# Nanobody changes against a DUF4325 domain-containing protein from Gammaproteobacteria

Target sequence: MNTIKVYDLTGRNAISMQKGDKIYQILIENIMEKQKTILDFKDVSLFASPFFNAAIGHLLKDITIDELLIYMEPTNLNDTGKELLNLVISNALSFYSEKENKSE

Starting nanobody, numbered sequentially along the chain: EVQLVESGGGVVQPGGSLRLSCVASRIIVEDRPMAWYRQTPGNQRDWLATIQPTDFKFYADSVKGRFTVSRDNAKNTVYLQMNSLRPEDTALYYCRDIESGYWGQGTLVTVSS

All complexes described here were modeled, and the binding outcomes drawn from them are predictions rather than measurements.

## Glutamate in place of Asp31

The first candidate lengthened the binder's Asp31, a CDR1 residue with no consistent target contact. It scored about level with the starting design, which remained the reference, meaning the best design so far. Glutamate made no lasting contact either, so keeping the same charge away from the interface probably mattered little.

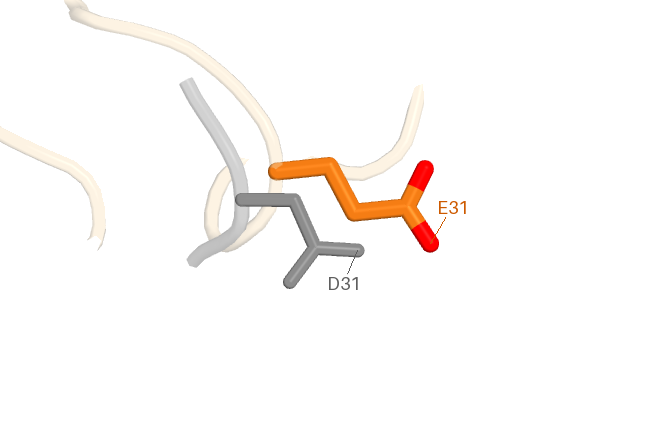
Glutamate in place of Asp31, with the old side chain gray and the new one orange; target residues, blue in close-ups, are too distant to appear. These views use one predicted model apiece and draw its polar contacts as dashes; only those that persist from model to model count as bonds in the text.

## Isoleucine in place of Pro33, aspartate in place of Phe58

In CDR1, Pro33 only grazed the target's Leu69, while Phe58 in CDR2 lay against Leu69, Pro74, Leu85 and Ile89. Together, the changes were computed to be strongly unfavorable and were dropped. No reliable binding arrangement emerged. Burying aspartate among hydrocarbon side chains would be costly, but either change could have been responsible.

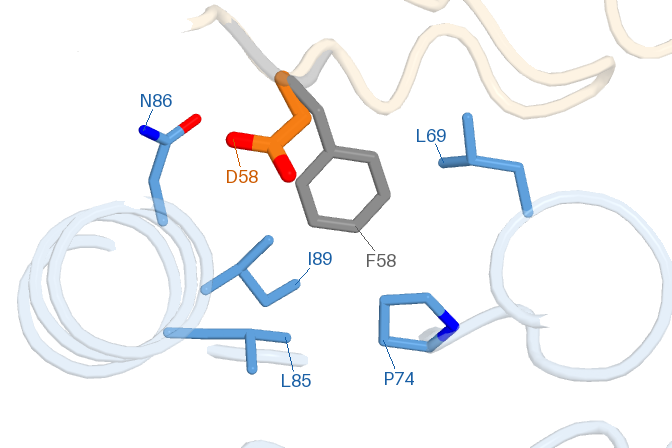
Aspartate in place of Phe58, overlaid on the reference pose near target Leu69, Pro74, Leu85 and Ile89.

## Isoleucine in place of Thr54

Thr54 in CDR2 rested against the target's Glu73 and hydrogen-bonded to it through both backbone and side chain. With isoleucine there, the candidate scored far below the reference and was discarded. Its position on the target was uncertain. Isoleucine is branched like threonine but is larger and lacks the hydroxyl, which likely made it a poor neighbor for a carboxylate.

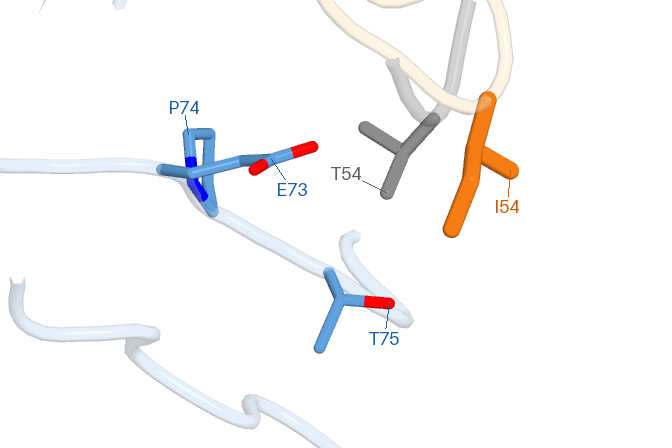
Isoleucine in place of Thr54, overlaid on the reference pose beside target Glu73, Pro74 and Thr75.

## Methionine in place of Pro33

This candidate changed only the binder's Pro33, with its marginal contact to target Leu69. The result was computed to be highly unfavorable, so proline stayed. The model gave no dependable pose, and losing so faint a contact hardly explains that. Proline's rigid ring may have helped shape CDR1, or methionine may have needed too much room.

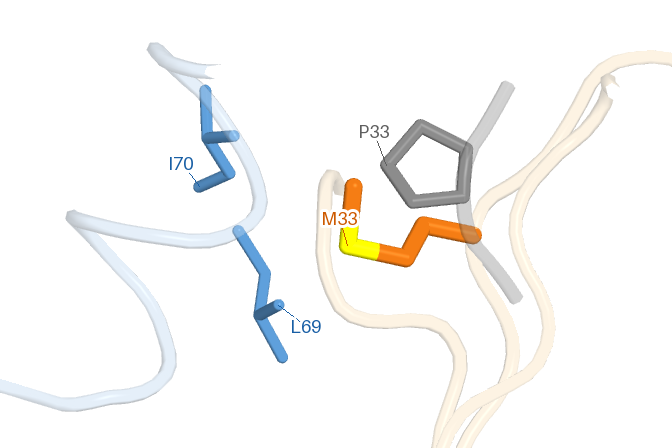
Methionine in place of Pro33, near target Leu69 and Ile70.

## Leucine in place of Ile98

Ile98 in CDR3 touched Asp66, Leu69 and Ile70 on a target helix. Its isomer leucine scored above the reference, and this candidate became the new one.

Leu98 kept Asp66 and Ile70 but lost Leu69, as did the binder's framework residue Trp47. Meanwhile, the binder's Gln52 gained a hydrogen bond to the backbone of target Met72. Moving the side-chain branch outward may have let the nanobody settle into a better fit.

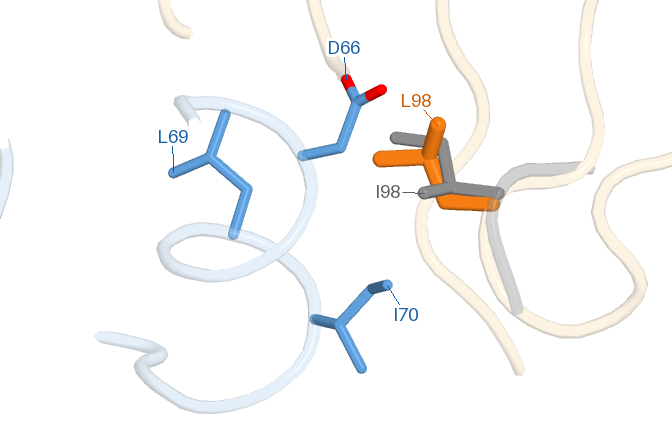
Leucine in place of Ile98, beside target Asp66, Leu69 and Ile70.

## Serine in place of Thr54

Serine removed a methyl group from the binder's Thr54 while preserving the hydroxyl next to its hydrogen-bonding partner, target Glu73. The change was computed to be roughly neutral, and the reference stood. Ser54 kept the Glu73 bonds, touched target Thr75 and bonded to the backbone of Pro74. Apparently the hydroxyl mattered and the methyl was dispensable.

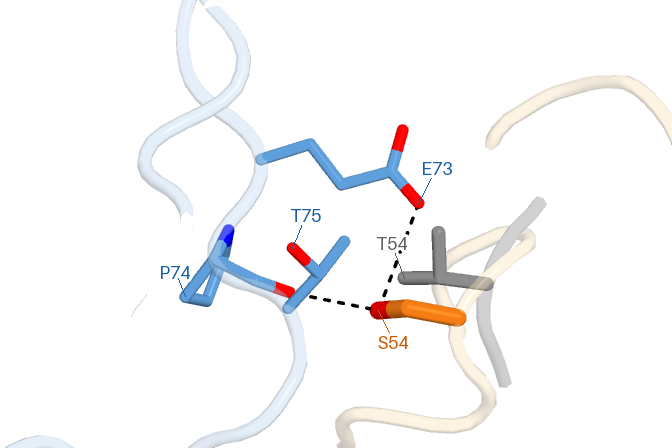
Serine in place of Thr54, with target Glu73, Pro74 and Thr75.

## Glycine in place of Pro53, aspartate in place of Phe58

Both sites lay in CDR2, where Pro53 leaned on the target's Glu73 and Phe58 covered the nonpolar patch around Leu69 and Ile89. The pair scored far below the reference and was set aside. The complex could not be modeled with confidence. Glycine may have loosened the loop, and aspartate again put charge against hydrocarbon, but their effects could not be separated.

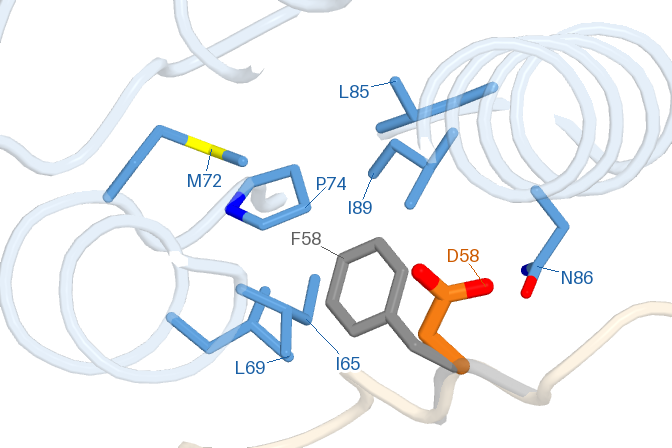
Aspartate in place of Phe58, overlaid on the reference pose among target Leu69, Pro74, Leu85 and Ile89.

## Leucine in place of Pro53, isoleucine in place of Leu98

The binder's Pro53 contacted target Glu73, and Leu98 contacted Asp66 and Ile70. Changing both was computed to be unfavorable, so neither change was kept. Leu53 still touched Glu73 and added a backbone hydrogen bond to it, while Ile98 regained Leu69. Reversing the earlier gain at position 98 might alone explain the decline, leaving the effect of Leu53 unclear.

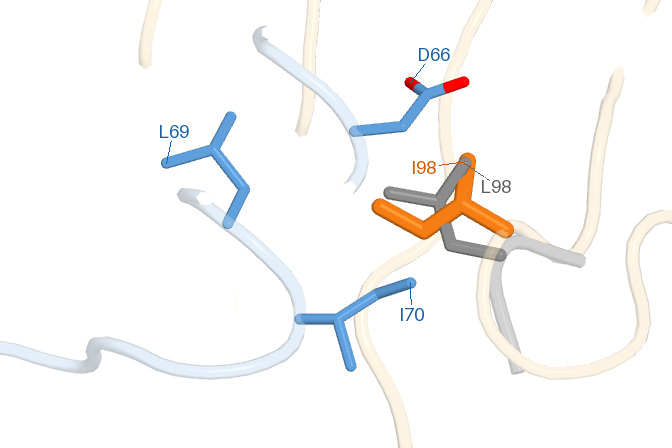
Isoleucine in place of Leu98, next to target Asp66, Leu69 and Ile70.

## Histidine in place of Gln52

Gln52 in CDR2 hydrogen-bonded to the target backbone at Leu69 and Met72 and lay alongside Glu73. Histidine scored below the reference and was not retained.

His52 touched Glu73 but lost the backbone bonds. The binder's Trp47 and Leu98 regained target Leu69, while Pro53 lost Glu73 and Leu98 lost Ile70. A rigid ring probably could not reach the backbone as glutamine's flexible amide had.

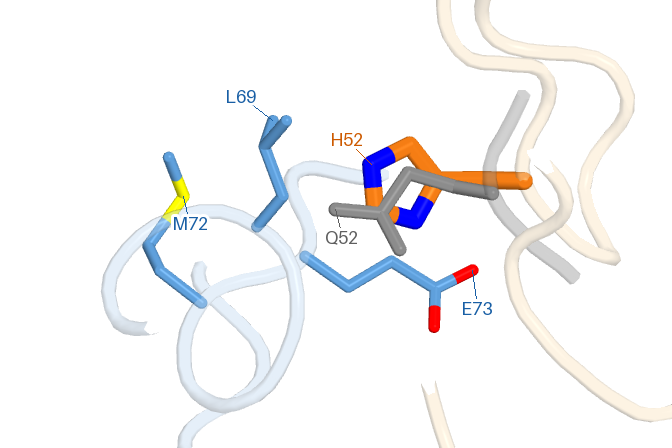
Histidine in place of Gln52, near target Leu69, Met72 and Glu73.

## Glutamate in place of Leu98

Here an acid replaced the CDR3 leucine that sat against the target's Asp66 and Ile70. The candidate fell far below the reference, and leucine stayed. No trustworthy pose was found. Glutamate would probably be repelled by Asp66 while offering Ile70 a poorer nonpolar surface.

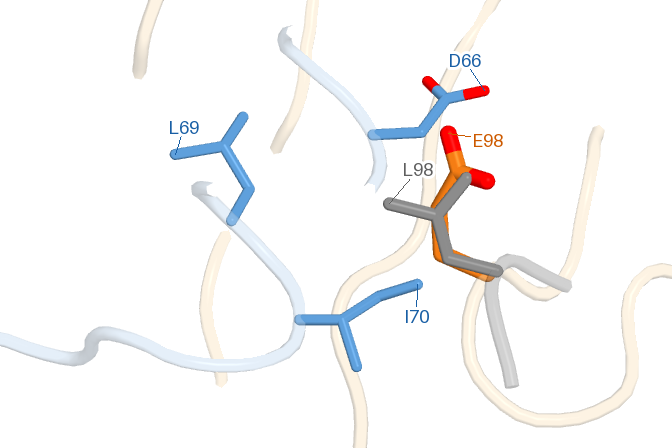
Glutamate in place of Leu98, with target Asp66, Leu69 and Ile70.

## Arginine in place of Gln52, leucine in place of Phe56

Gln52 bonded to the backbone of target Leu69 and Met72, while Phe56, also in CDR2, spread across Pro74, Leu77, Lys82 and Leu85. The combination was computed to be very unfavorable and went no further.

Arg52 preserved the backbone bonds and added a salt bridge to Glu73, but Leu56 reached only Pro74 and Lys82. The binder's Pro53 and Thr54 stopped nestling against Glu73, and Thr54 lost its backbone bond there, although Tyr37 and Leu98 gained contact with target Asp66 and Leu69, respectively. A displaced loop or the missing aromatic surface may have outweighed the salt bridge.

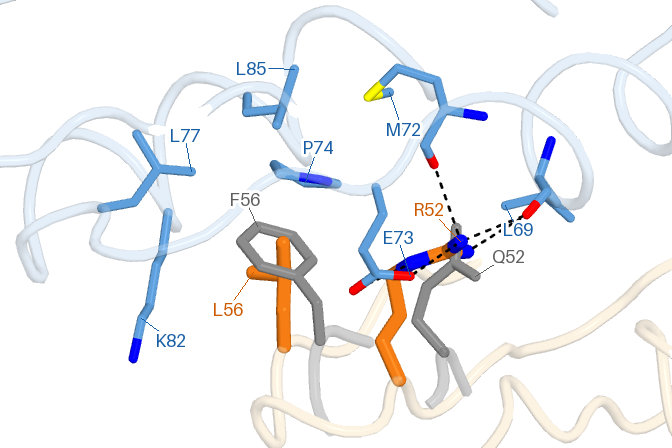
Arginine in place of Gln52 and leucine in place of Phe56, with target residues including Met72, Glu73, Pro74 and Leu85.

## Valine in place of Phe58

Valine put a much smaller nonpolar group where the binder's Phe58 met target Leu69, Pro74, Leu85 and Ile89. This candidate scored far above the reference and replaced it.

Val58 kept Leu69 and Ile89, gave up Pro74 and Leu85, and touched Asn86. The binder's Phe56 also lost target Leu77. Those contacts alone do not explain so large a gain. Perhaps the ring had crowded the interface, whereas valine, which suits extended backbones, let CDR2 sit comfortably against the target.

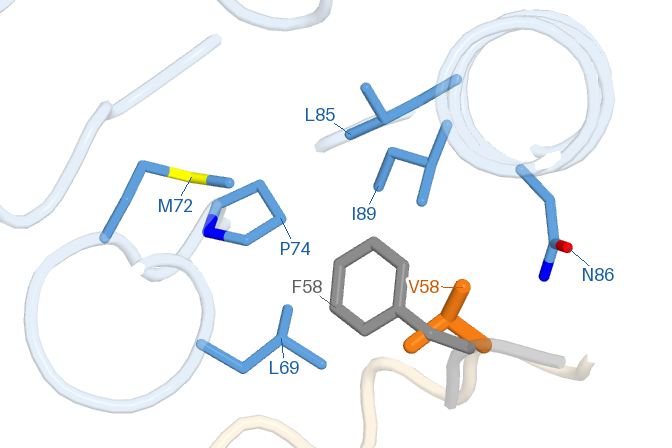
Valine in place of Phe58, among target residues including Leu69, Asn86 and Ile89.

## Isoleucine in place of Pro53

This time the CDR2 proline beside target Glu73 was changed alone. Isoleucine was computed to be unfavorable, leaving the reference as it was. Ile53 kept the contact and added a backbone hydrogen bond to Glu73, but the binder's Leu98 lost target Asp66. Proline's restraint on the loop may have been worth more than the added bond.

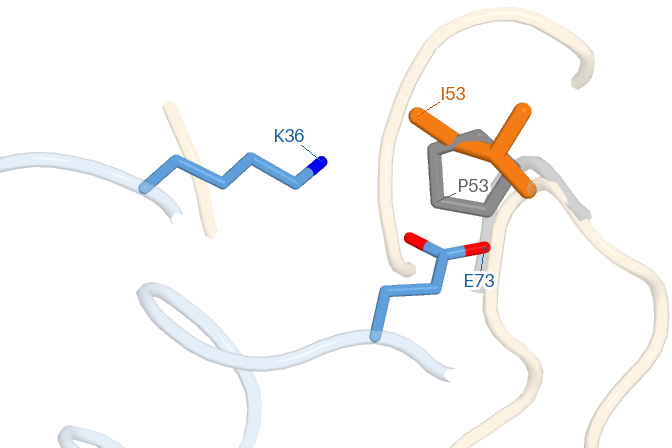
Isoleucine in place of Pro53, near target Lys36 and Glu73.

## Serine in place of Thr54, glutamate in place of Lys57

In the reference, Thr54 hydrogen-bonded to target Glu73 and the backbone of Pro74, and Lys57 in CDR2 bonded through its own backbone to Asn86. The candidate scored above the reference, and both changes were carried forward.

The new residues made the same contacts, leaving the gain without an obvious explanation. Serine had been neutral in an earlier background, which hints at a role for the charge reversal, but Glu57 was never tried alone.

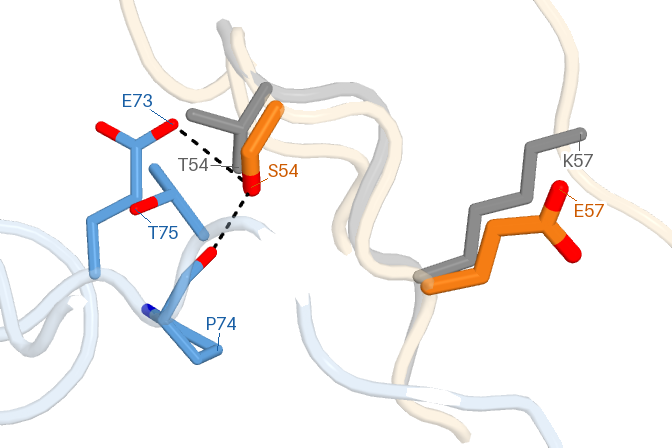
Serine in place of Thr54 and glutamate in place of Lys57, with target Glu73, Pro74 and Thr75.

## Proline in place of Ser54

The binder's Ser54 held hydrogen bonds to target Glu73 and the Pro74 backbone. Proline proved unfavorable in the computation and was not adopted. It only brushed target Pro74 and Thr75, and the binder's Pro53 lost Glu73, although Asp55 gained a backbone bond to target Lys82. Having neither a hydroxyl nor a backbone NH, proline could not donate the original bonds, which likely explains the decline.

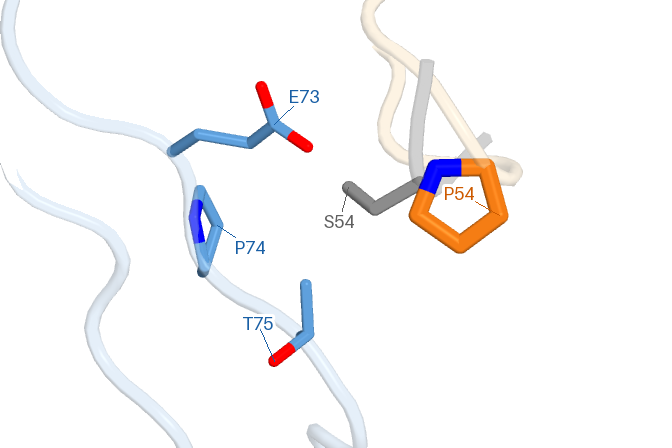
Proline in place of Ser54, beside target Glu73, Pro74 and Thr75.

## Lysine in place of Gln52, arginine in place of Val58

Positive charges replaced the binder's Gln52, which bonded to the backbone of target Leu69 and Met72, and Val58, which touched Leu69, Asn86 and Ile89. Scoring far below the reference, the pair was rejected. The model could not place this nanobody reliably. Arginine seems ill suited to a site that favored compact valine, though lysine may also have disturbed the backbone bonds.

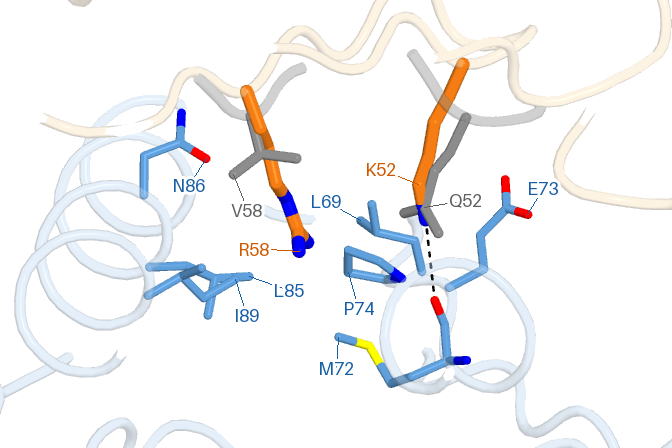
Lysine in place of Gln52 and arginine in place of Val58, with target residues including Leu69, Met72, Asn86 and Ile89.

## Glutamate in place of Thr50, aspartate in place of Ser54

Thr50 in CDR2 rested on target Leu69, and Ser54 bonded to Glu73 and Pro74. The two acids were computed to be strongly unfavorable, and the reference was kept. No convincing pose resulted. Glu50 might have buried a charge against Leu69, and Asp54 might have repelled Glu73; either could account for the outcome.

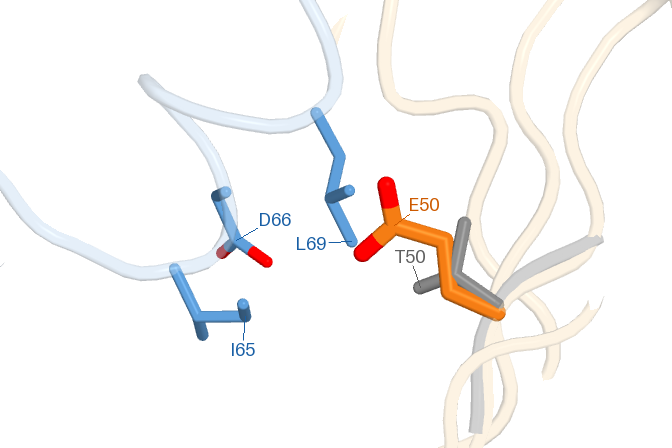
Glutamate in place of Thr50, overlaid on the reference pose near target Ile65, Asp66 and Leu69.

## Methionine in place of Leu98

An unbranched side chain replaced the binder's Leu98 against target Asp66 and Ile70. The candidate scored about even with the reference, so leucine remained. Met98 kept those contacts and added Leu69, while the binder's Tyr37 and Trp47 gained contact with Asp66 and Leu69, respectively. The site seemed to accept either nonpolar shape, with no evident benefit from the extra contacts.

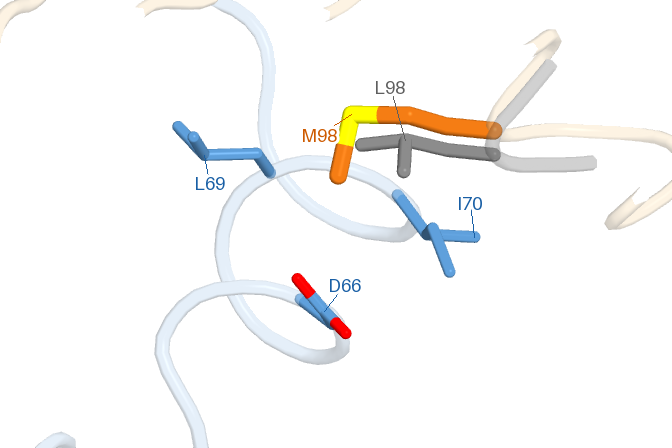
Methionine in place of Leu98, against target Asp66, Leu69 and Ile70.

## Tyrosine in place of Pro53, leucine in place of Tyr59

Within CDR2, Pro53 touched target Glu73, and the backbone of Tyr59 hydrogen-bonded to Asn86. This candidate scored far below the reference and was discarded. Its binding arrangement was unresolved. Losing proline may have altered the loop, as suspected with isoleucine, but Leu59 could also have contributed by shifting the backbone.

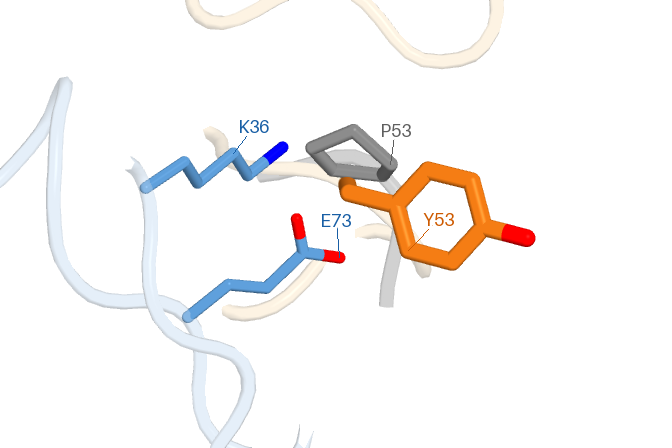
Tyrosine in place of Pro53, near target Lys36 and Glu73.

## The final design

The best design overall carried serine in place of Thr54, glutamate in place of Lys57, valine in place of Phe58 and leucine in place of Ile98. It scored far above the start, and its interface was modeled with confidence.

Final sequence: EVQLVESGGGVVQPGGSLRLSCVASRIIVEDRPMAWYRQTPGNQRDWLATIQPSDFEVYADSVKGRFTVSRDNAKNTVYLQMNSLRPEDTALYYCRDLESGYWGQGTLVTVSS

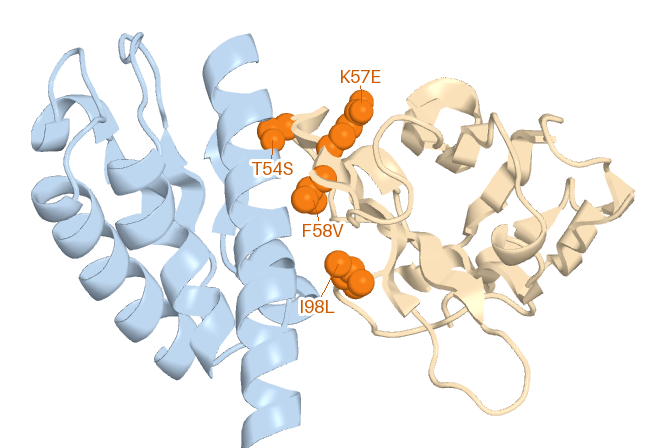
The final complex, with the target pale blue, the binder pale orange and the changed side chains as orange spheres.

## What the predictions favor against this target

CDR2 carried most of the modeled interface. Along the target's Leu69 to Pro74 stretch, the predictions favor glutamine at binder position 52 for backbone hydrogen bonds, proline at 53, and a small hydroxyl side chain at 54 facing Glu73. At 58 they favor compact, nonpolar valine against Leu69 and Ile89. Phe56 covered Pro74, Lys82 and Leu85, while the backbones of Glu57 and Tyr59 bonded to Asn86, though none of these binder residues was changed alone.

Against the target's Asp66 and Ile70, the predictions favor leucine or methionine at binder position 98. The binder's Tyr37 and Arg96 supplied a hydrogen bond and a salt bridge to Asp66, Trp47 covered Ile65 and Leu93, and Thr50 met Leu69; their individual importance was not established.

The predictions argue against an acid at 98, histidine at 52, losing the hydroxyl at 54, and replacing Pro33 or Pro53 with bulkier nonpolar residues. Charges at 50, 52, 54 and 58 also fared poorly, though only in paired changes. Overall, they favor side chains that fit their sites and preserve CDR2's hydrogen bonds over those that merely add contacts.